Q: The target is an acyl carrier protein from Sphingobium, and the binder is a nanobody, with each chain numbered sequentially from its first residue.
Target sequence: MPITPEAILEIVVAETGLPEDSVRPDVTLAELDIASLDLASIAFEIEDRLGVEISTDDLKPDMTVAAFVEHVQSLKSA
Starting nanobody: DVQLVESGGGLVQAGGSLGLSCAASGTSIDLGKVGWYRQAPGKQREMVATSRSRQSPEYADSAKGRFTISRDNAKNTVYLQMNSLKPEDTAVYYCNYHLIRYLGPSIDYWGQGTQVTVSS

Predicted structure:
Amino acid sequence: MPITPEAILEIVVAETGLPEDSVRPDVTLAELDIASLDLASIAFEIEDRLGVEISTDDLKPDMTVAAFVEHVQSLKSA
Amino acid sequence: DVQLVESGGGLVQAGGSLGLSCAASGTSIDLGKVGWYRQAPGKQREMVATSRSRQSPEYADSAKGRFTISRDNAKNTVYLQMNSLKPEDTAVYYCNYHLIRYLGPSIDYWGQGTQVTVSS
Repeated sequence: MPITPEAILEIVVAETGLPEDSVRPDVTLAELDIASLDLASIAFEIEDRLGVEISTDDLKPDMTVAAFVEHVQSLKSA
Repeated sequence: DVQLVESGGGLVQAGGSLGLSCAASGTSIDLGKVGWYRQAPGKQREMVATSRSRQSPEYADSAKGRFTISRDNAKNTVYLQMNSLKPEDTAVYYCNYHLIRYLGPSIDYWGQGTQVTVSS
């Protein structure tokens, strides 16, 4: 069950409703202006659907989308 | 080599119902947006319904309350139940799978379409 960047991006878009083309690798989470409730939803869905231990603390404002994707791919199994 | 195969089209009387299916291969529909679009003669292709996993579906105004999109991720299949059909629903119906790409633009995959004809 490899965790792909596309699966992570699908969850982000689904939970936030952001335009797909705004969620680019070089954009920071702060630049996306994601609401705190949506960050919690993203963390929950990543943990539930992808089987990794994650909390909202893993979604830091200064991370790029690329850094976030790599971070999720490094997380421990839940 | 993603493939989408629609089935279930046909001729139906106004007020009737019809169920469409779209079997996907070469990808998992769980990890993308699926949808139904239609194109009537002389008109542009238009969205009918779309679905993301674990999210509420979205419907065109013309479909709300009459059509239901659903998915079976285990069978890799998406459905469109059409009730209270009207002659203006006559069109070729296309299944769509929309895949977000990490590097590069998103990709849309289309089936070949299935004809729905609603007679008065």
Every structure and every binding effect discussed here comes from computation, not from a laboratory measurement. The first step replaces a residue in the binder's third CDR loop, tyrosine 102 to serine. Does that substitution help or hurt predicted binding?

A: It hurts, and by a large margin in the predictions, so the starting design stays as the parent. In the parent, the binder's Tyr102 lies against the target's Pro5, Leu9, Pro25 and Ala66, and its backbone hydrogen-bonds to the target's Glu6. Ser102 only grazes Pro5, Leu9 and Pro25, and the backbone bond is gone. The likely reason is size: serine is small and polar, and it leaves a mostly nonpolar patch of the target largely uncovered.

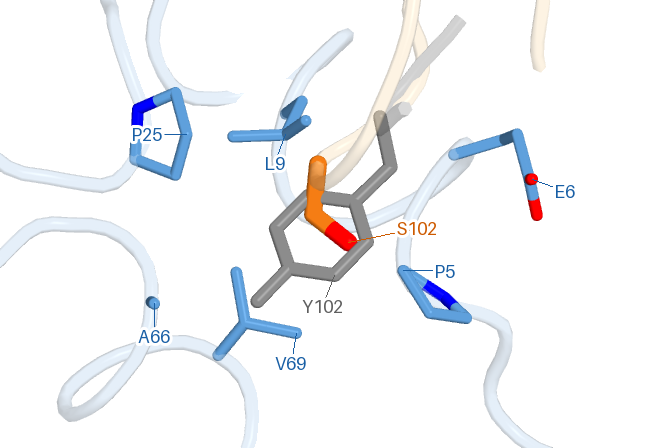
Close-up of tyrosine 102 to serine, with the old side chain in gray, the new one in orange and the target's Pro5, Glu6, Leu9, Pro25, Ala66 and Val69 in blue. Here and below, any dashes link polar atoms that lie close in one sampled model; only those that persist from model to model count as bonds in the text.

Q: Next comes the first CDR loop, with glycine 32 to arginine. Would that variant be preferred over the parent for engaging the target?

A: No, the parent is predicted to bind much better, and it is kept. Gly32 has no side chain and just brushes the target's Glu10. Arg32 does no more than that, despite carrying a positive charge near an acidic residue. Around it, the binder's Leu31 picks up contacts with Ile11 and Arg49 of the target, and Ser53 gains a hydrogen bond to Arg49, while Asp30 loses its backbone hydrogen bond to that same arginine. One lost bond against several gains doesn't account for so large a drop. Perhaps the loop relies on the flexibility or small size of glycine.

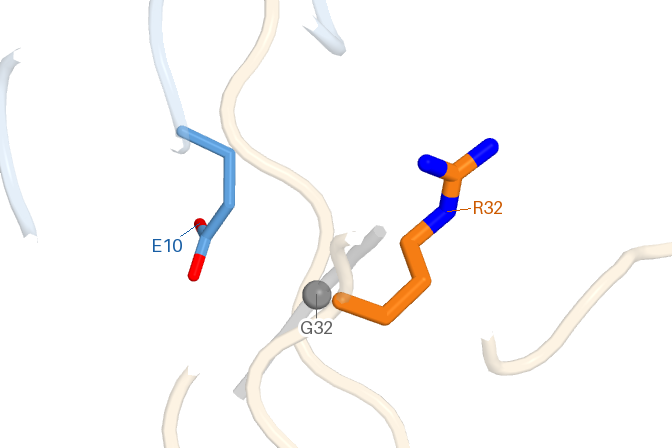
Close-up of glycine 32 to arginine, with the target's Glu10.

Q: Back at position 102, the step is tyrosine 102 to lysine. Does it do anything to binding at all?

A: Yes, it weakens it greatly, according to the predictions, and the parent is unchanged. Tyr102 covers Pro5, Leu9, Pro25 and Ala66 on the target, but the model cannot settle on a position for Lys102, so no contact can be credited to it. Lysine is long enough to reach, yet it is charged and lacks an aromatic ring. That probably makes it a poor partner for a surface built largely from proline, leucine and alanine.

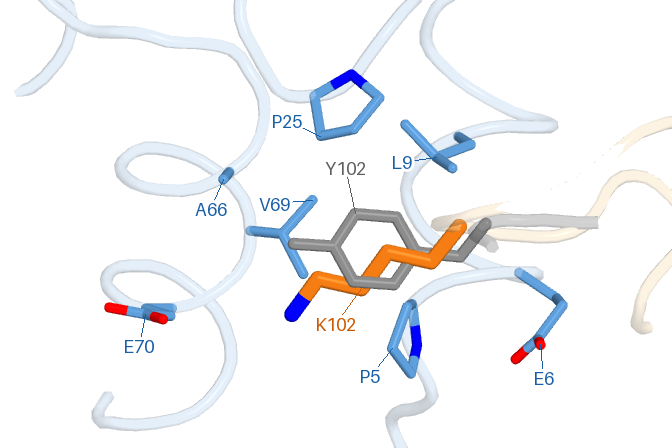
Close-up of tyrosine 102 to lysine, with the target's Pro5, Glu6, Leu9, Pro25, Ala66, Val69 and Glu70.

Q: In the second CDR loop, arginine 52 to tyrosine is tried. Is the variant likely to gain or lose affinity?

A: It is likely to lose affinity, with a large predicted drop, so the parent stands. Arg52 forms salt bridges with the target's Glu10 and Glu20 and rests on Ala14. Tyr52 still rests on Ala14 and hydrogen-bonds to Glu10, including its backbone, but its contact with Glu20 disappears. Elsewhere, the binder's Leu31, Ser53 and Gln55 gain some contacts, while Gln55 no longer lies against Ala14 and Tyr102 no longer reaches Ala66. The plainest inference is that a neutral side chain cannot replace a positive charge set between two acids.

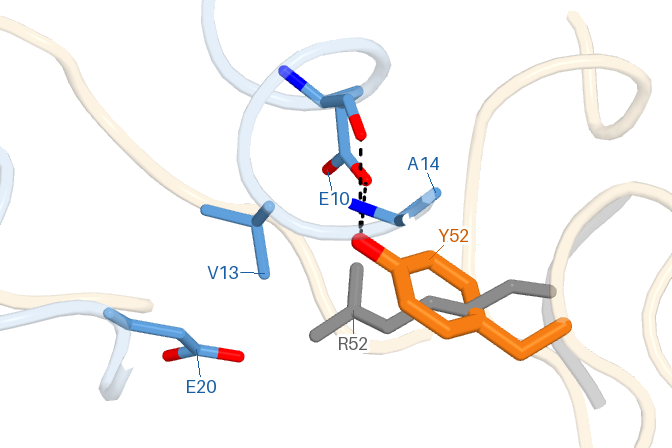
Close-up of arginine 52 to tyrosine, with the target's Glu10, Val13, Ala14 and Glu20.

Q: The next substitution is leucine 103 to phenylalanine, in the third CDR loop. Does it help or hurt?

A: Neither; predicted binding is about the same, and the parent is retained. Leu103 makes only slight contact with the target's Pro25, and Phe103 makes no lasting contact with the target. With so little at stake before or after, a near-neutral result is unsurprising. The added aromatic ring finds nothing to cover here.

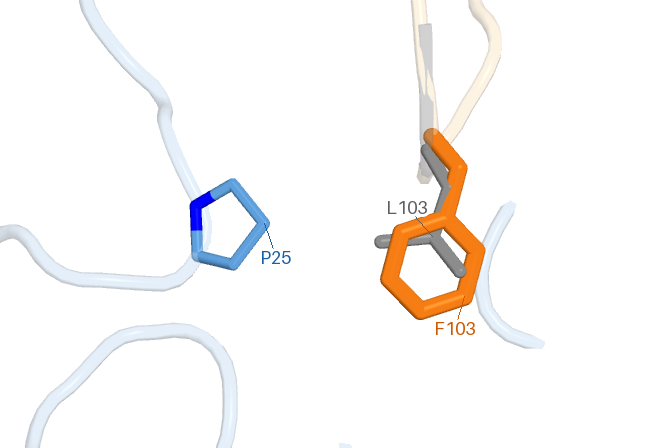
Close-up of leucine 103 to phenylalanine, with the target's Pro25.

Q: Position 102 comes up again, this time as tyrosine 102 to tryptophan. Would this variant be preferred over the parent?

A: Yes, it is predicted to bind better, and it becomes the new parent. Trp102 keeps the contacts with the target's Pro5, Leu9, Pro25 and Ala66, as well as the backbone hydrogen bond to Glu6, and it adds Val65 and Val69. The binder's Leu31 also gains contact with Pro2. Tryptophan offers a larger aromatic surface than tyrosine, which probably lets it cover more of this nonpolar patch. Serine and lysine, which lack a ring, both fare far worse here.

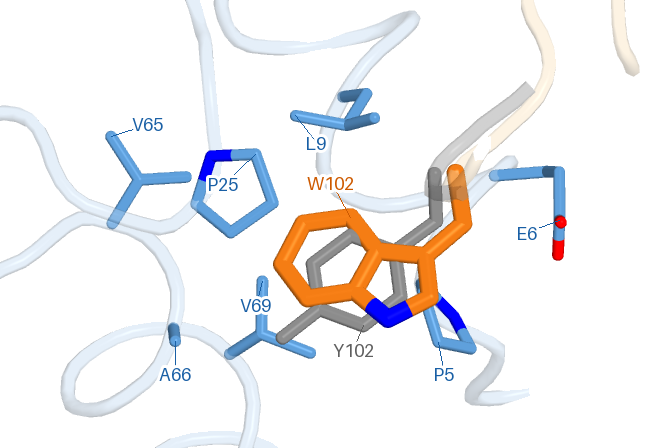
Close-up of tyrosine 102 to tryptophan, with the target's Pro5, Glu6, Leu9, Pro25, Val65, Ala66 and Val69.

Q: With Trp102 now in the parent, glutamine 55 to serine is made in the second CDR loop. Does that do anything to binding?

A: Yes, it weakens it, and the predicted loss is large, so the Trp102 parent is kept. Gln55 lies against the target's Ala14 and hydrogen-bonds to Glu15. Ser55 touches Ala14 only lightly and has no bond to Glu15; the binder's Leu31 also loses Pro2. Serine is polar too, but its side chain is shorter, and it is probably too short to do the same work.

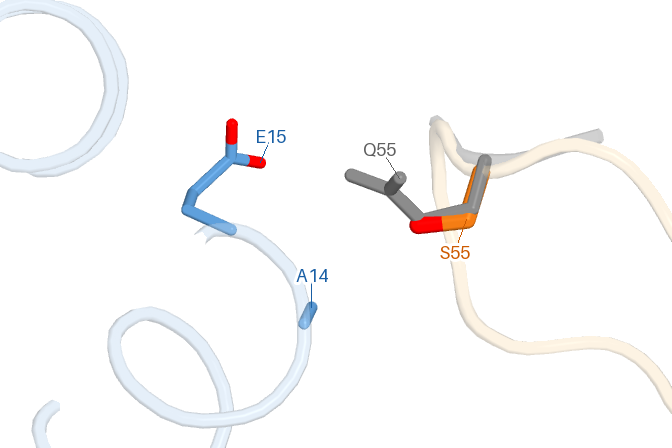
Close-up of glutamine 55 to serine, with the target's Ala14 and Glu15.

Q: Glycine 32 to serine puts a much smaller side chain than arginine at that position. Is affinity likely to rise or fall?

A: It is likely to fall, again by a large predicted margin, and the parent does not change. Ser32 skims the target's Glu10 just as Gly32 does. Leu31 gains Ile11 and Arg49 but gives up Pro2, and Ser53 gains a hydrogen bond to Arg49. These shifts do not explain the size of the loss. Since even a small side chain is costly, glycine itself may matter to the shape of the loop.

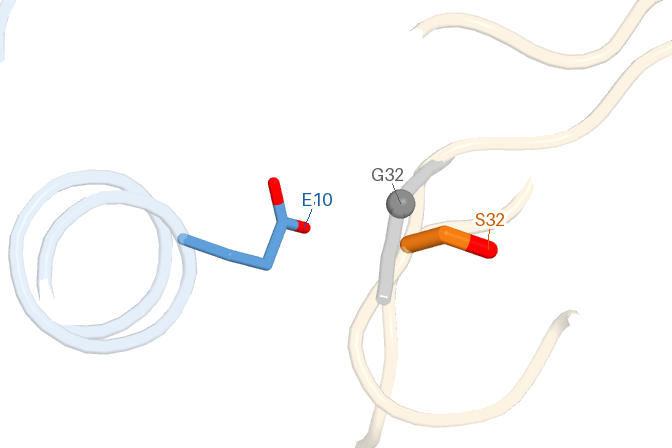
Close-up of glycine 32 to serine, with the target's Glu10.

Q: Arginine 52 to asparagine is another neutral replacement in the second CDR loop. Does it help or hurt?

A: It hurts, with a far weaker predicted interaction, and the parent holds. Arg52 pairs with the target's Glu10 and Glu20 and rests on Ala14, whereas Asn52 has no position the model is sure of. Asparagine is shorter and uncharged, so it likely cannot restore the pairing with the two acids. Tyrosine, also uncharged, fails here to a similar degree.

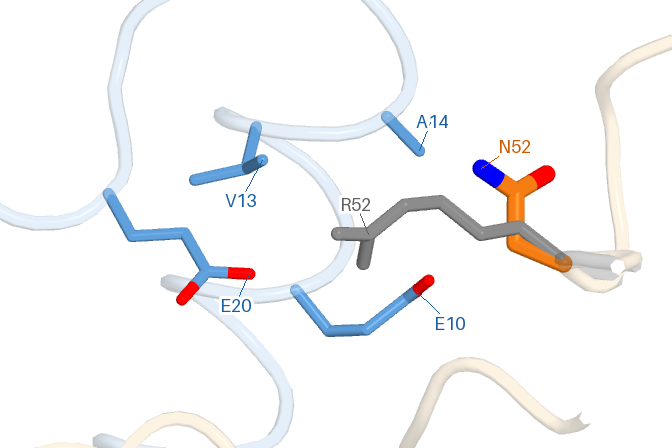
Close-up of arginine 52 to asparagine, with the target's Glu10, Val13, Ala14 and Glu20.

Q: In the first CDR loop, aspartate 30 to histidine is next. Would it be preferred over the parent?

A: No, the parent is predicted to be much the better binder, and it remains in place. Asp30 forms a salt bridge with the target's Arg49, adds a backbone hydrogen bond to the same residue, and lies against Met1. His30 is not placed with any confidence. The probable cause is the loss of a negative charge facing a positive one, which histidine cannot supply.

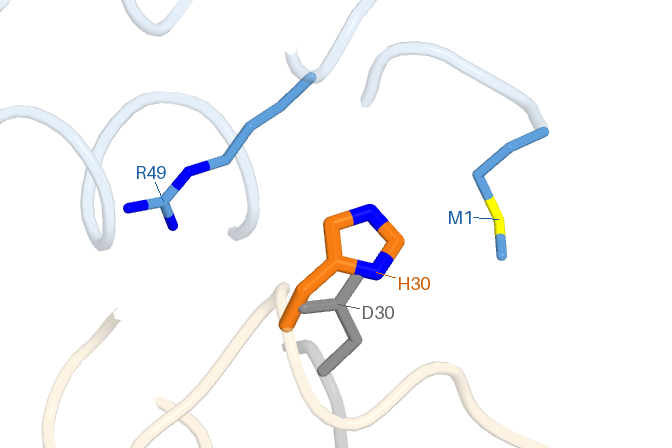
Close-up of aspartate 30 to histidine, with the target's Met1 and Arg49.

Q: Isoleucine 100 to leucine, in the third CDR loop, swaps one nonpolar side chain for another of the same size. Does it do anything at all?

A: Yes, it strengthens predicted binding, and the variant, carrying both Leu100 and Trp102, becomes the parent. Ile100 lies against the target's Leu9, Val13 and Glu20; Leu100 keeps all three and adds Glu10. There are losses too: Trp102 no longer touches Leu9, and the binder's Ser106 drops its hydrogen bond to Glu20. The contacts are therefore mixed, but leucine's different branching may fit this spot better.

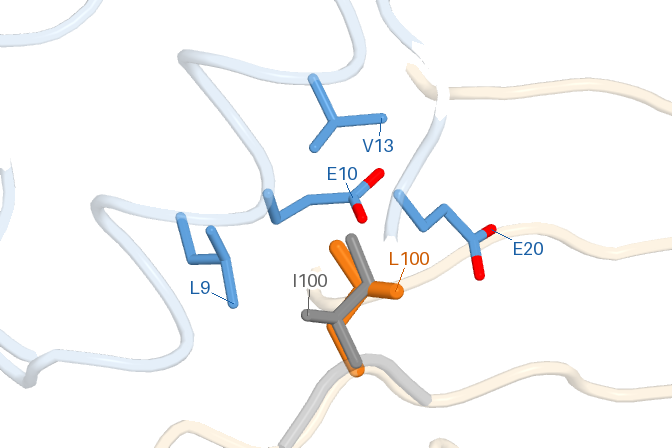
Close-up of isoleucine 100 to leucine, with the target's Leu9, Glu10, Val13 and Glu20.

Q: On this new parent, glutamine 55 to histidine is tried. Is it likely to gain or lose affinity?

A: It is likely to lose affinity, a plain predicted loss, so the parent is kept. Yet His55 still lies against the target's Ala14, still hydrogen-bonds to Glu15, and makes extra contact with Glu15. The listed contacts do not explain the result. They show only that keeping this bond is not enough.

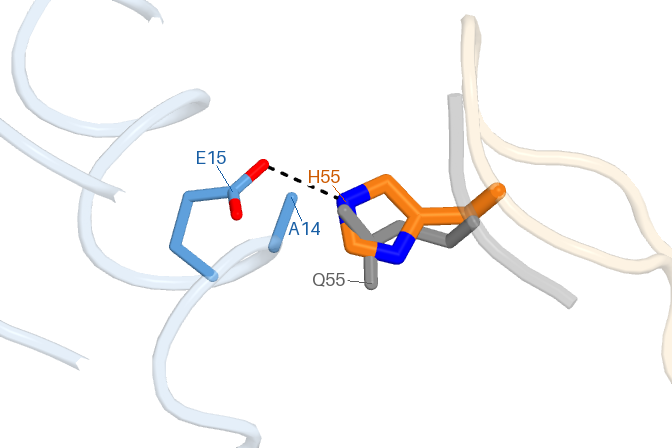
Close-up of glutamine 55 to histidine, with the target's Ala14 and Glu15.

Q: Glycine 32 to histidine returns to the first CDR loop. Does it help or hurt?

A: It hurts, and the predicted loss is large; the parent stays. This time the new side chain does make a contact, as His32 hydrogen-bonds to the target's Glu10. Leu31 gains Ala7 and Arg49 but loses Met1, and Ser53 gains a hydrogen bond to Arg49. More contacts, then, but weaker predicted binding. As with arginine and serine, the cost may lie in giving up glycine.

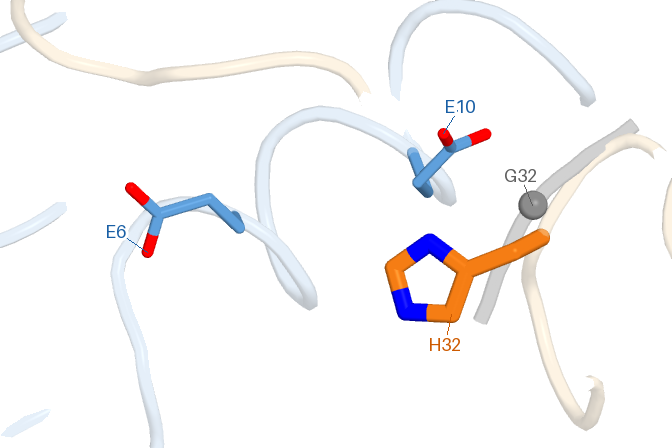
Close-up of glycine 32 to histidine, with the target's Glu6 and Glu10.

Q: Aspartate 30 to alanine removes the charged group without adding bulk. Would it be preferred over the parent?

A: No, the parent is predicted to bind far better and is carried on. Ala30 keeps the backbone hydrogen bond to the target's Arg49, but the salt bridge is gone. Nearby, Gln55 loses its hydrogen bond to Glu15 and His98 its contact with Glu20, while Leu31 and Arg52 gain nonpolar contacts. The backbone bond alone seems insufficient, which fits with the acidic side chain being important.

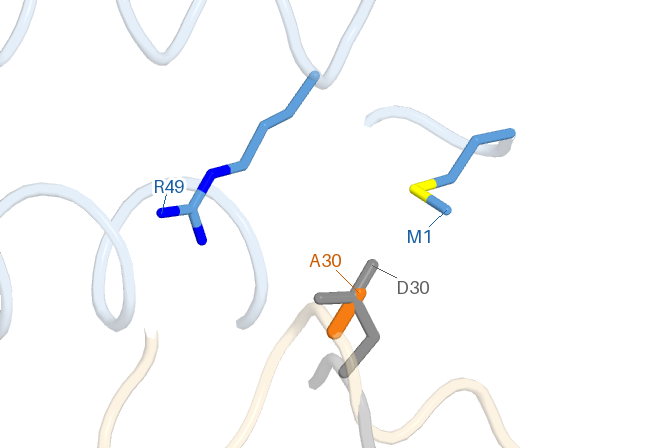
Close-up of aspartate 30 to alanine, with the target's Met1 and Arg49.

Q: Glutamine 55 to leucine trades a polar side chain for a nonpolar one. Does binding change?

A: Yes, it weakens greatly in the predictions, and the parent remains. Leu55 still covers the target's Ala14 but cannot hydrogen-bond to Glu15. The binder's Arg54 also comes away from Arg49, and His98 loses contact with Glu20, although Arg52 and Ser53 make new contacts. A nonpolar side chain beside an acid is a likely part of the problem.

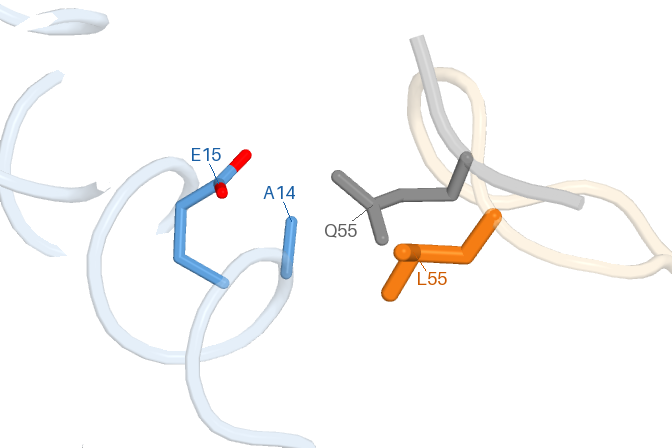
Close-up of glutamine 55 to leucine, with the target's Ala14 and Glu15.

Q: Lysine 33 to threonine, in the first CDR loop, is the next step. Is affinity likely to be gained or lost?

A: It is likely to be lost, with a large predicted drop, and the parent is unchanged. Lys33 touches the target's Glu10 and Glu20 only slightly, and Thr33 has no stable contact at all. Meanwhile Arg52 loses its salt bridge with Glu20, though Ser106 gains a hydrogen bond there. Removing a positive charge close to two acids probably weakens the attraction in this region.

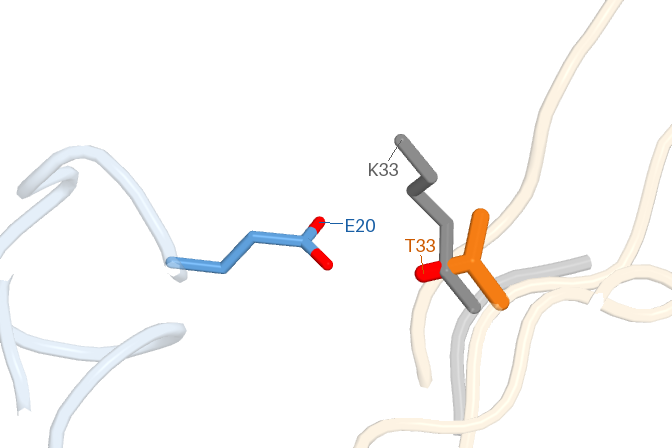
Close-up of lysine 33 to threonine, with the target's Glu20.

Q: Which design stands as the overall best?

A: It is the parent carrying tyrosine 102 to tryptophan and isoleucine 100 to leucine, predicted to bind far better than the starting nanobody.
Best design: DVQLVESGGGLVQAGGSLGLSCAASGTSIDLGKVGWYRQAPGKQREMVATSRSRQSPEYADSAKGRFTISRDNAKNTVYLQMNSLKPEDTAVYYCNYHLLRWLGPSIDYWGQGTQVTVSS

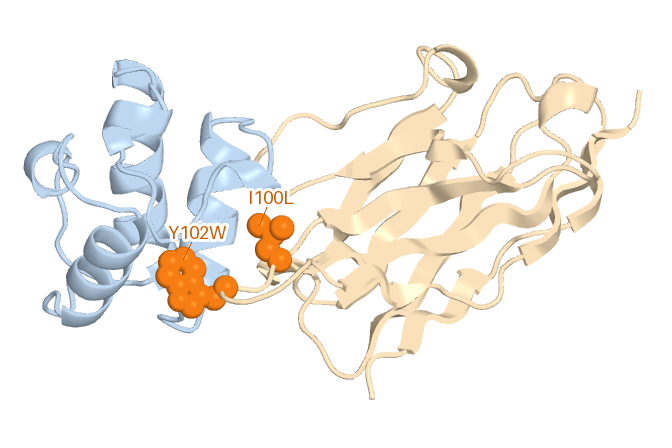
The whole complex of the best design, with the target in pale blue, the binder in pale orange and the side chains that differ from the start as orange spheres.

Q: What, then, does this target want from a binder?

A: The predictions favor matching two kinds of surface. The first is nonpolar, formed by the target's Pro5, Pro25, Val65, Ala66 and Val69, with Leu9 and Val13 nearby. Position 102 should present a large aromatic side chain there, tryptophan ahead of tyrosine, and not a small polar or charged one. Position 100 suits a nonpolar side chain, with leucine ahead of isoleucine; nothing polar has been tested there.

The second surface is charged. Arginine at position 52 answers the target's Glu10 and Glu20, and both neutral replacements fare far worse. Lys33 seems to support the same region, though only one replacement has been tried. Aspartate at position 30 answers the target's Arg49, and losing its charge is costly. Arg54, which pairs with Glu45 and Asp48, looks useful from its contacts but is never tested.

Two positions call for caution. Glutamine is favored at position 55 over serine, histidine and leucine, yet histidine keeps the main contacts and still loses, so the reason is only partly clear. Glycine is favored at position 32 over arginine, serine and histidine, even when the newcomer gains a bond, so that position is best left alone. Position 103 matters little, at least for leucine against phenylalanine. Above all, a longer list of contacts does not guarantee stronger predicted binding.